Designing a minibinder against an NlpC/P60 domain

The target is an NlpC/P60 domain-containing protein from Alphaproteobacteria, and the sequence shown may be just one domain of it. Its site combines a helical patch with neighboring loops.

Target sequence: MHWATPYIGQPWSKHGQGPEAWNCWSFFRHVQQAHFEVETPMVPYADDLLVLARLFRDHQERGHWQPVTAYRDGDGVMMRTARYPIHVGVWLEVDGGRVLHCAAGSGVVCQSRRDLAANGWRIDGVYRHRGATS

Starting minibinder, 78 residues: FDQPLDEREAQLVLFGAAQQGDREEIRETIERLRRFLRAQYAAEEGPEAAQGRTDEVMDNAIRFVAESFPEVDLEAFR

The predicted pose of the binder on its target:
Amino acid sequence: MHWATPYIGQPWSKHGQGPEAWNCWSFFRHVQQAHFEVETPMVPYADDLLVLARLFRDHQERGHWQPVTAYRDGDGVMMRTARYPIHVGVWLEVDGGRVLHCAAGSGVVCQSRRDLAANGWRIDGVYRHRGATS
Amino acid sequence: FDQPLDEREAQLVLFGAAQQGDREEIRETIERLRRFLRAQYAAEEGPEAAQGRTDEVMDNAIRFVAESFPEVDLEAFR
């Protein structure tokens, strides 16, 4: 059984920090830390768009995350819909590629590219943490 | 806010309020943004430009966010 399976269906909450509920950032951070040994900067609650936008900008400017075109387990996936312009998930190299993420309305899901498109998600970019060696 | 806002950042602040769907919170956010941006532009560009610059940025933010939340009728907050 894949380690991601127990997370599926866990609920979303604006202020969620786990394990009872998550927002997109707290879930991403937890997965990176627990399963990929990647530390991300801690914002006490990165639950608003301004804080997330500044966090991502600062991390990219410092070179912690590098854009990639050949995806691997643990890569960060920046994506958006009409209603969620800044969102993040984790790339998993399963079944031709899926994104593990936590979103309002769905909770934690693991979606193929086809599933993402059907739910209105567009991938803005995929990034690898500088110290990630798998 | 603890540092100046650029126009995209102002849009994101309003976007976040619209996601909550609470019309009173949206109104309060617009008022807070207008106050903050007016002070910011007065310091950056002088008091004569501040109102016009603030109005331009807020009109653009409302228009941008309204496209994503048509059910909220954000244009009514102009």

The helical patch presents target Leu49, Leu50 and Arg54, while the loops supply Trp12, Lys14 and the stretch from Ala82 to Ile86. All structures and binding effects here are predicted by computation, not measured at the bench. Each variant makes substitutions in the incumbent, the best binder so far, and is compared with it.

1. With p.Glu25Asp, the calculation is essentially indifferent, and the incumbent stays. Neither acid at this position in the binder's second helix makes a steady target contact, so shortening the side chain has little to alter.

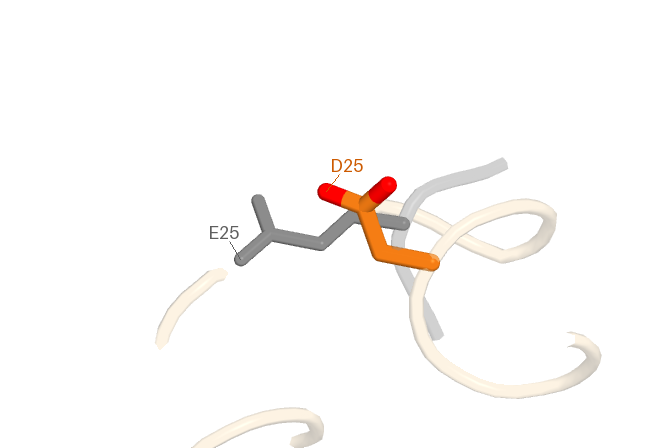
Binder p.Glu25Asp, with the old side chain gray and the new one orange; target residues, blue in these close-ups, are too distant to appear here. These views use one predicted model apiece and draw its polar contacts as dashes; some don't hold up in repeat predictions, and the text doesn't count them.

2. The substitution p.Gln3Glu is favored by the calculation and is carried forward. Gln3, in the binder's opening loop, only grazes target Arg54. Glu3 packs against it and forms salt bridges with target Arg54 and Arg57, so complementary charge is the likely benefit. Binder Gln19 also gains packing on target Trp12.

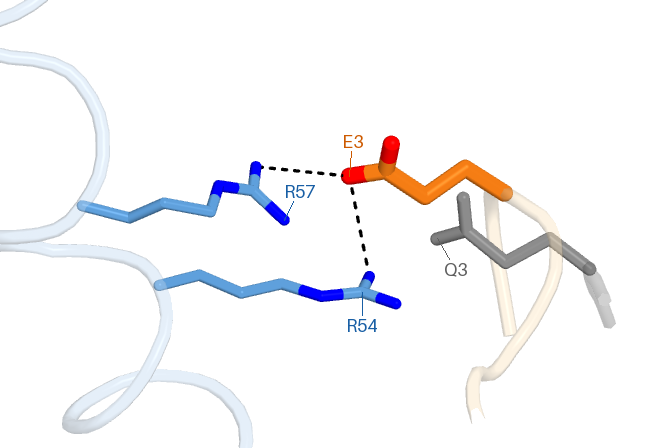
Binder p.Gln3Glu with target Arg54 and Arg57.

3. The p.Arg8Glu variant is expected to be a much weaker binder. Arg8, in the first helix, brushes target Pro85, whereas Glu8 meets target Met1 and His2 in a different pose. The charge reversal may promote another docking arrangement, although the slight original contact does not explain why.

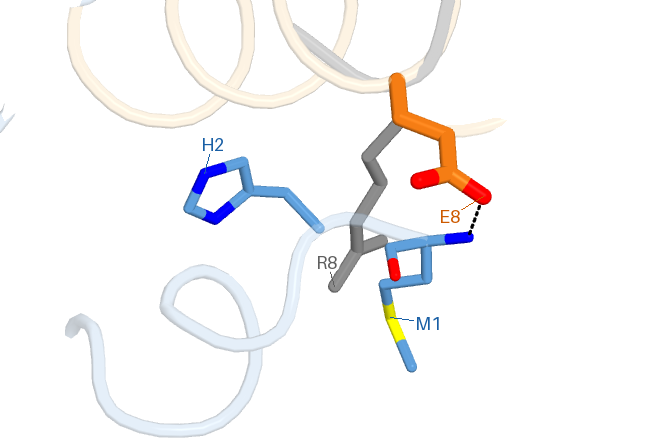
Binder p.Arg8Glu with target Met1 and His2, the old binder overlaid on the new pose.

4. Next, p.Ser68Asp is strongly disfavored. Ser68, in the third helix, hydrogen-bonds to the backbone of target Arg83; Asp68 merely packs on target Ala82. Binder Phe15 also loses target Tyr84, and binder Phe64 loses target Pro85. A carboxylate cannot donate a hydrogen bond, which probably makes it a poor partner for backbone carbonyls.

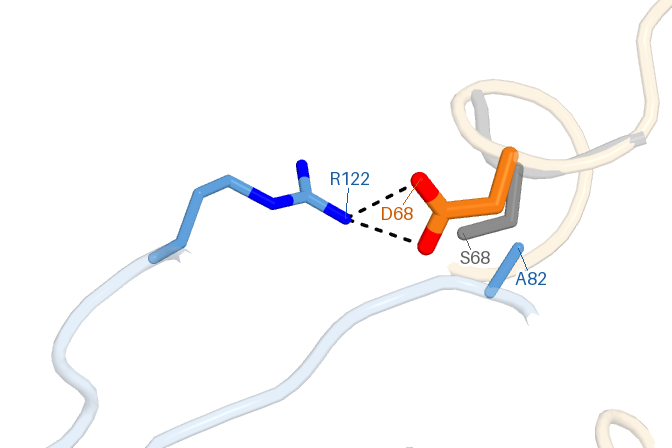
Binder p.Ser68Asp with target Ala82 and Arg122, the old binder overlaid on the new pose.

5. Together, p.Phe1Ile, p.Pro4Leu, p.Glu25Asp and p.Phe69Tyr give a weaker expected binder. Ile1 loses the packing on target Leu50, and Asp25 lacks the salt bridge that Glu25 makes with target Lys14 in this incumbent. Leu4 keeps the backbone hydrogen bond to target Arg54, and Tyr69 adds a hydrogen bond to the target Arg83 backbone. The losses may outweigh the gains, but no substitution is isolated.

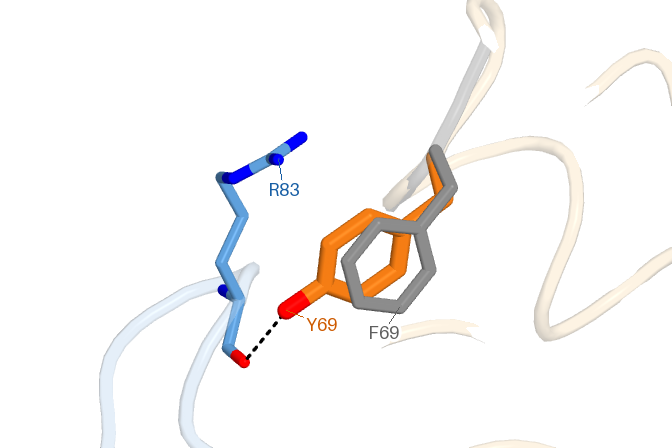
Binder p.Phe69Tyr with target Arg83, the old binder overlaid on the new pose.

6. The calculation strongly disfavors the combination of p.Arg8Glu, p.Phe15Trp, p.Gly16Gln and p.Ser68Asp. The pose shifts. In the first helix, Trp15 trades target Tyr84 for Ala82, and Gln16 hydrogen-bonds to the target Leu49 backbone. Glu8 has no steady partner, and Asp68 again loses its hydrogen bonding. Both acids are costly alone, so this says little about the other substitutions.

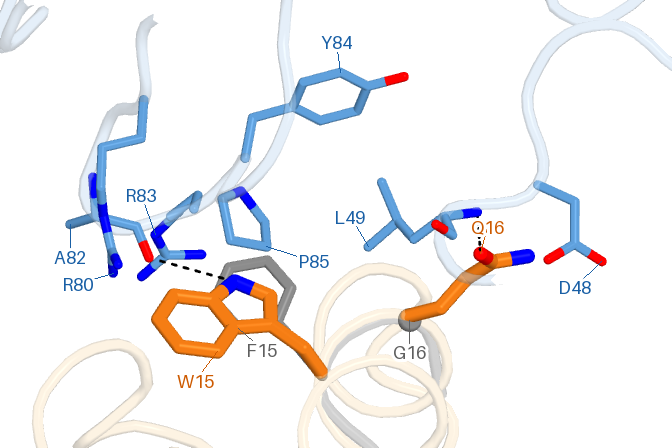
Binder p.Phe15Trp and p.Gly16Gln with target Leu49 and Ala82 through Pro85, the old binder overlaid on the new pose.

7. A variant carrying p.Gln20Asp, p.Glu48Asp, p.Ser68Gln and p.Phe69Leu is expected to be a stronger binder and becomes the incumbent. In the loop after the first helix, Asp20 gives up target Trp12 and replaces a hydrogen bond to the target Lys14 backbone with a salt bridge to that lysine. Gln68 hydrogen-bonds to the backbone of both target Ala82 and Arg83. Leu69 preserves packing on Arg83, and position 48 stays out of contact. The new polar pairings plausibly help, even with binder Arg8 now near the like charge of target Arg80, but credit belongs to the set.

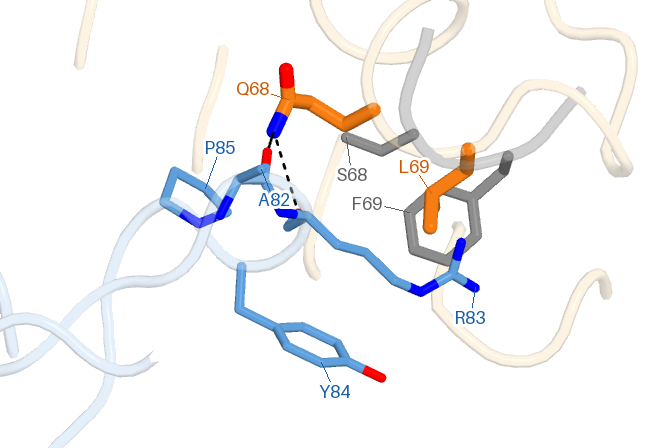
Binder p.Ser68Gln and p.Phe69Leu with target Ala82 through Pro85.

8. Combining p.Phe1Met, p.Phe15Trp, p.Gly52Ala and p.Leu69His is heavily disfavored. Met1 only skims target Leu50, His69 leaves target Arg83, and binder Gln68 loses its bonds to the target backbone. Trp15 keeps the old packing partners and adds Arg83, while position 52 remains out of contact. Loosening at both ends of the site may be responsible.

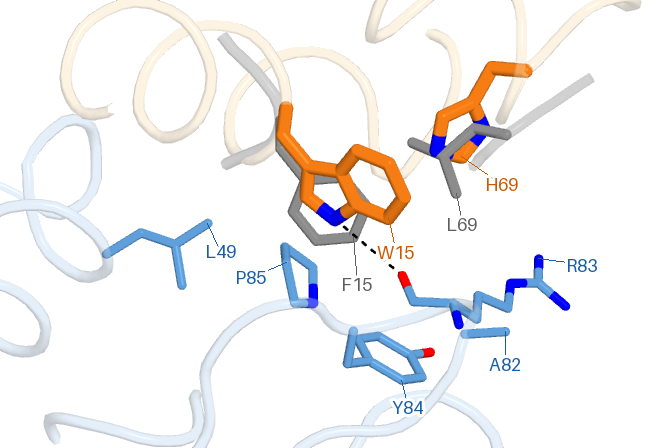
Binder p.Phe15Trp and p.Leu69His with target Leu49 and Ala82 through Pro85.

9. Alone, p.Phe15Trp yields a much weaker expected binder. Phe15 packs on target Leu49, Tyr84 and Pro85; Trp15 loses Tyr84 but hydrogen-bonds to the target Arg83 backbone. Nearby, binder Ala17 loses target Lys14, and binder Gln19 loses target Trp12. The larger ring seems to disturb the fit around it.

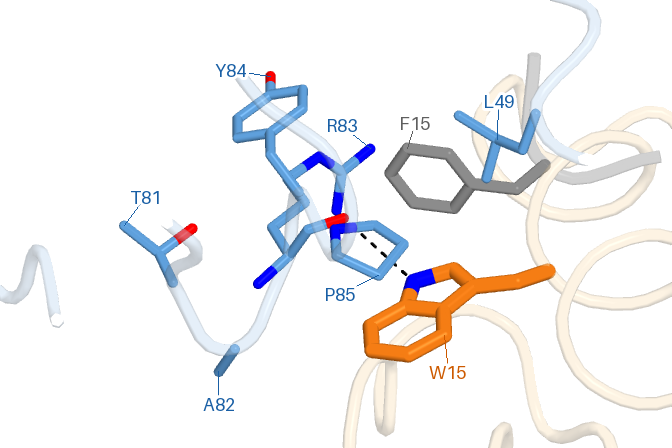
Binder p.Phe15Trp with target Leu49 and Thr81 through Pro85.

10. For p.Gln19Ile, the calculation is strongly unfavorable. Gln19, at the end of the first helix, rests on target Trp12, but Ile19 finds no steady partner. Hydrogen bonds from binder Glu25 and Gln68 disappear too. A branched, nonpolar side chain apparently cannot stand in for the flexible amide.

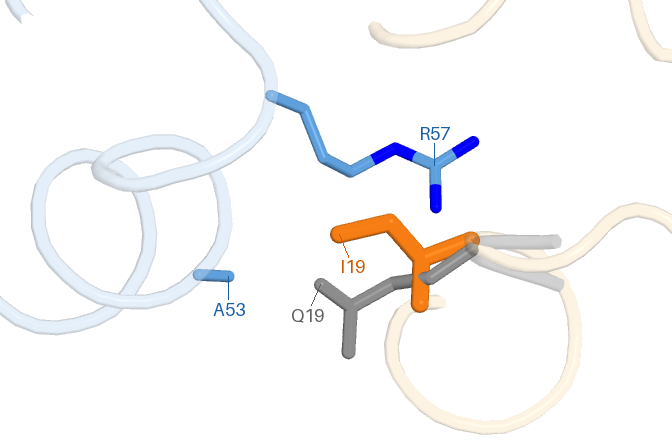
Binder p.Gln19Ile with target Ala53 and Arg57, the old binder overlaid on the new pose.

11. Tried on the present incumbent, p.Glu25Asp is favored and is retained. Asp25 keeps the salt bridge to target Lys14 and the hydrogen bond to target His15, while adding packing on Lys14 and both packing and a hydrogen bond with target Tyr45. It made no steady contact in variants 1 and 5, so the shorter acid probably helps only when the surrounding interface positions it.

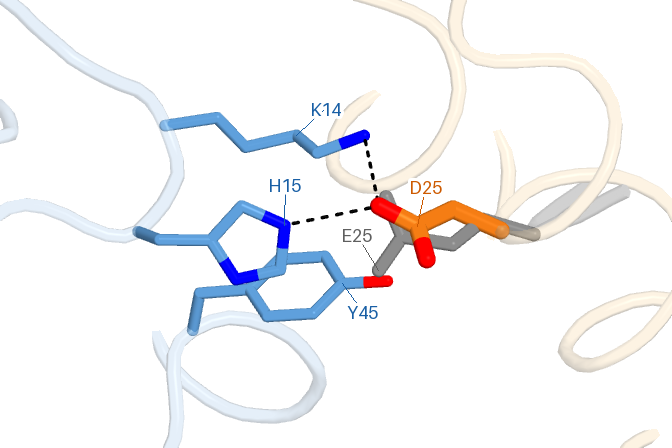
Binder p.Glu25Asp with target Lys14, His15 and Tyr45.

12. The p.Leu12Gln substitution is strongly disfavored by the calculation. Leu12, in the first helix, packs on target Pro85 and Ile86; with glutamine, no reliable pose emerges. Placing an amide against this nonpolar surface likely removes a hydrophobic anchor.

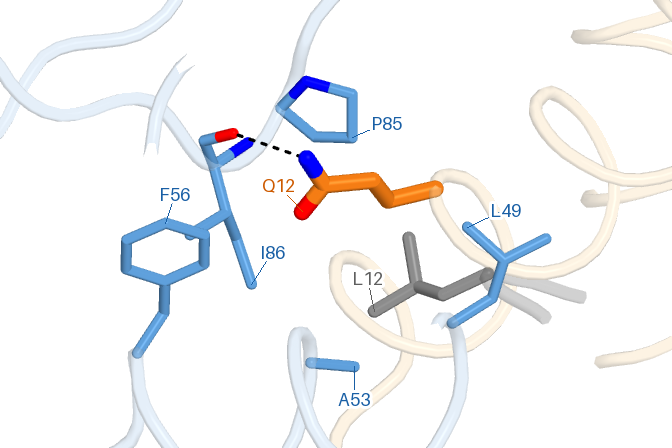
Binder p.Leu12Gln with target Leu49, Ala53, Phe56, Pro85 and Ile86.

13. With p.Pro4Glu, p.Arg8Phe, p.Glu9Asp and p.Arg32Gln, a far weaker binder is expected. The placement is too uncertain to assign new contacts. In the incumbent, Pro4 and Glu9 engage target Arg54, Glu9 also packs on target Leu50, and Arg32 pairs with target Asp47. Disturbing these may outweigh any relief from removing Arg8's charge near target Arg80.

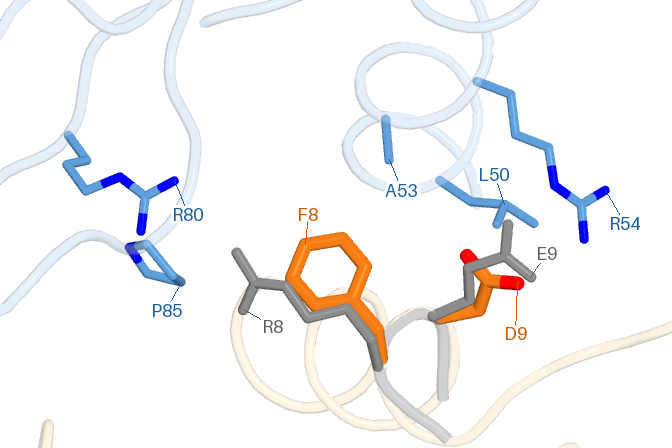
Binder p.Glu9Asp and p.Arg8Phe with target Leu50, Arg54, Arg80 and Pro85, the variant overlaid on the earlier pose.

14. Repeated with Asp25 in place, p.Phe15Trp is heavily disfavored. The pose shifts, and Trp15 again exchanges packing on target Tyr84 for a hydrogen bond to the target Arg83 backbone. Neighboring contacts with target Trp12 and Lys14 are lost, supporting the inference that tryptophan is too bulky.

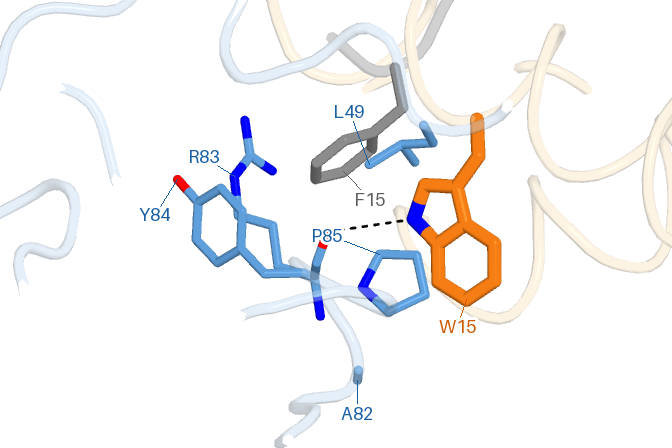
Binder p.Phe15Trp with target Leu49 and Ala82 through Pro85.

15. The set p.Glu3Met, p.Leu5Ile, p.Phe15Asn and p.Gln68Leu is expected to bind much more weakly. Met3 forfeits the salt bridge to target Arg54, Ile5 leaves target Leu50, and Asn15 retains only target Leu49. Leu68 keeps a main-chain hydrogen bond to target Arg83, but its side chain can form none. Any of these losses could contribute.

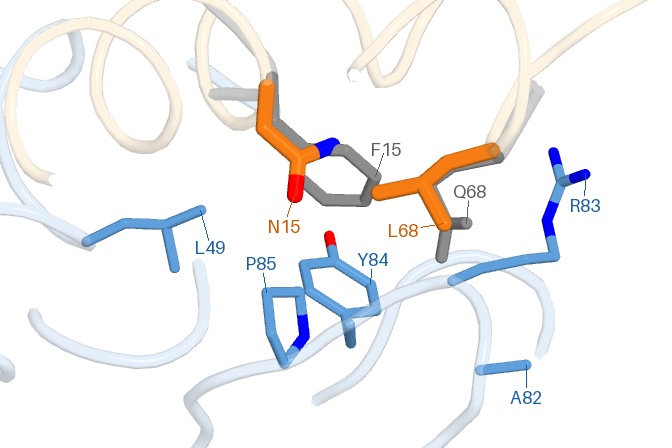
Binder p.Phe15Asn and p.Gln68Leu with target Leu49 and Ala82 through Pro85.

16. The calculation strongly disfavors p.Gln68Asp. Hydrogen bonds to the backbone of target Ala82 and Arg83 give way to simple packing on Ala82. As in variant 4, this loop appears to prefer a neutral donor to an acid.

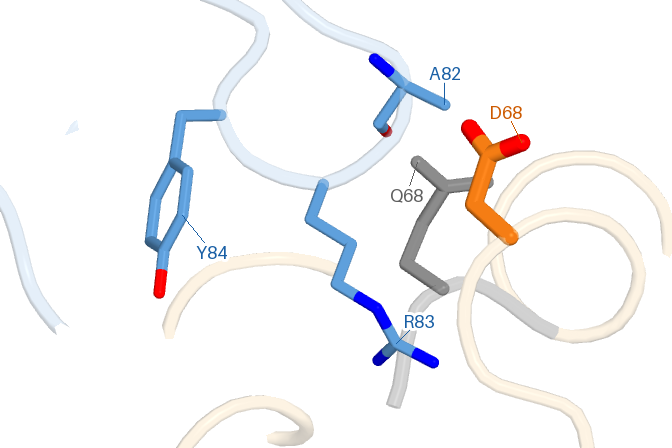
Binder p.Gln68Asp with target Ala82, Arg83 and Tyr84.

17. Introducing p.Glu3Val, p.Leu12Gln, p.Phe15Ile and p.Phe64Leu gives a far weaker expected binder. No dependable pose is found. The substitutions remove the acid facing target Arg54 and alter the side chains gathered around target Pro85. Gln12 alone has the same effect, so the others cannot be judged.

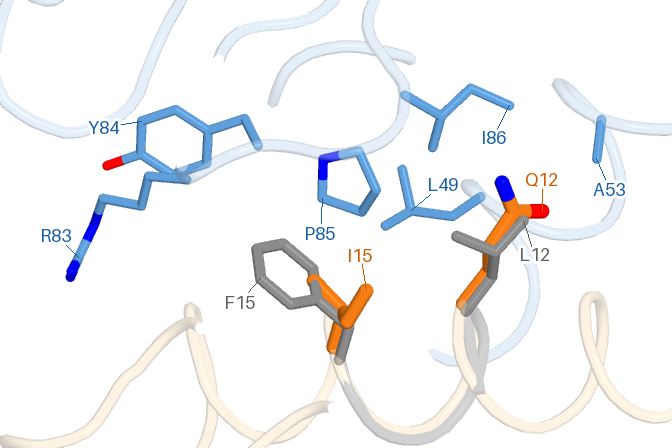
Binder p.Leu12Gln and p.Phe15Ile with target Leu49, Tyr84, Pro85 and Ile86, the variant overlaid on the earlier pose.

18. The variant with p.Arg8Ser, p.Glu9Met, p.Phe64Trp and p.Gln68Tyr is strongly disfavored. Its placement is also unresolved. Met9 cannot preserve the salt bridge to target Arg54, and larger rings at 64 and 68 might crowd the target's Ala82 to Pro85 stretch, though both explanations are conjectural.

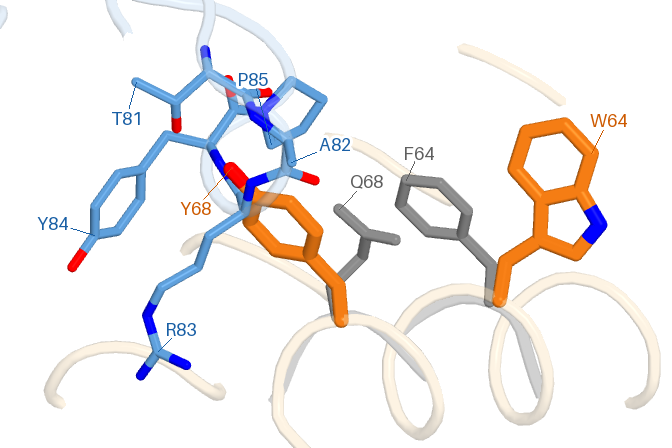
Binder p.Gln68Tyr and p.Phe64Trp with target Thr81 through Pro85, the variant overlaid on the earlier pose.

19. Under p.Phe64Ile, a weaker binder is expected. Phe64, in the third helix, packs on target Pro85, whereas Ile64 makes no steady contact. Binder Gln68 and Leu69 lose contacts with the same loop, suggesting that the aromatic ring helps seat this end of the helix.

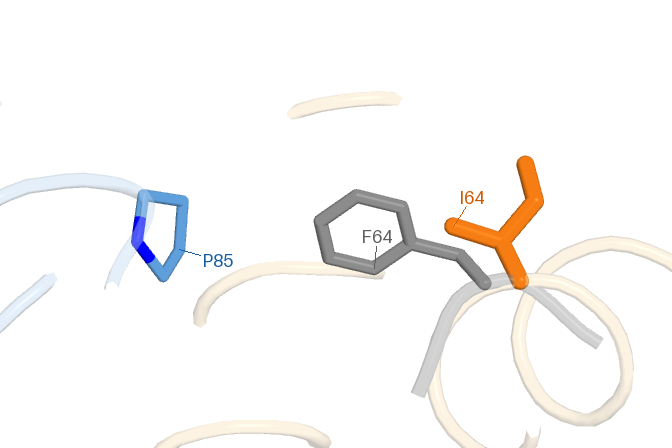
Binder p.Phe64Ile with target Pro85.

The best design overall is variant 11, which carries p.Gln3Glu, p.Gln20Asp, p.Glu25Asp, p.Glu48Asp, p.Ser68Gln and p.Phe69Leu. It is expected to be a much stronger binder than the starting design, and its interface is predicted with confidence.

Final sequence: FDEPLDEREAQLVLFGAAQDGDREDIRETIERLRRFLRAQYAAEEGPDAAQGRTDEVMDNAIRFVAEQLPEVDLEAFR

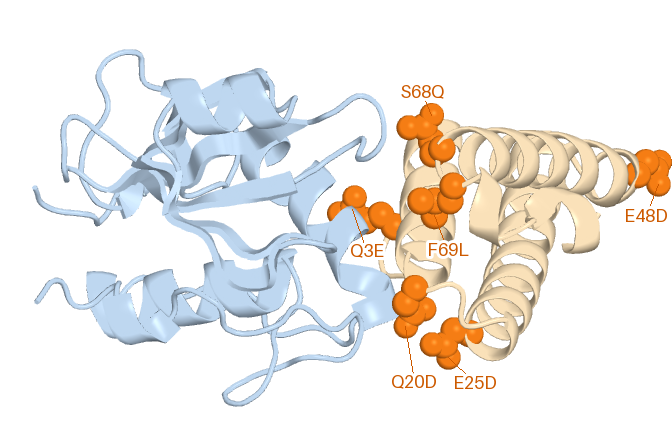
The final complex, with the target pale blue, the binder pale orange and side chains that differ from the start as orange spheres.

Against this target, the predictions favor a hydrophobic center flanked by matched charges. Binder Leu12, Phe15 and Phe64 surround target Pro85, while Phe1, Leu5 and Val13 cover target Leu50. On one flank, binder Glu3 and Glu9 pair with target Arg54. On the other, Asp20 and a well-positioned Asp25 meet target Lys14, with binder Gln19 resting on target Trp12. Binder position 68 suits a neutral hydrogen-bond donor, such as glutamine, facing the backbone of target Ala82 and Arg83.

The predictions disfavor glutamine at binder position 12, tryptophan at 15, isoleucine at 19 or 64, and aspartate at 68. They also disfavor glutamate at 8, so acids are not welcome everywhere on this arginine-rich surface.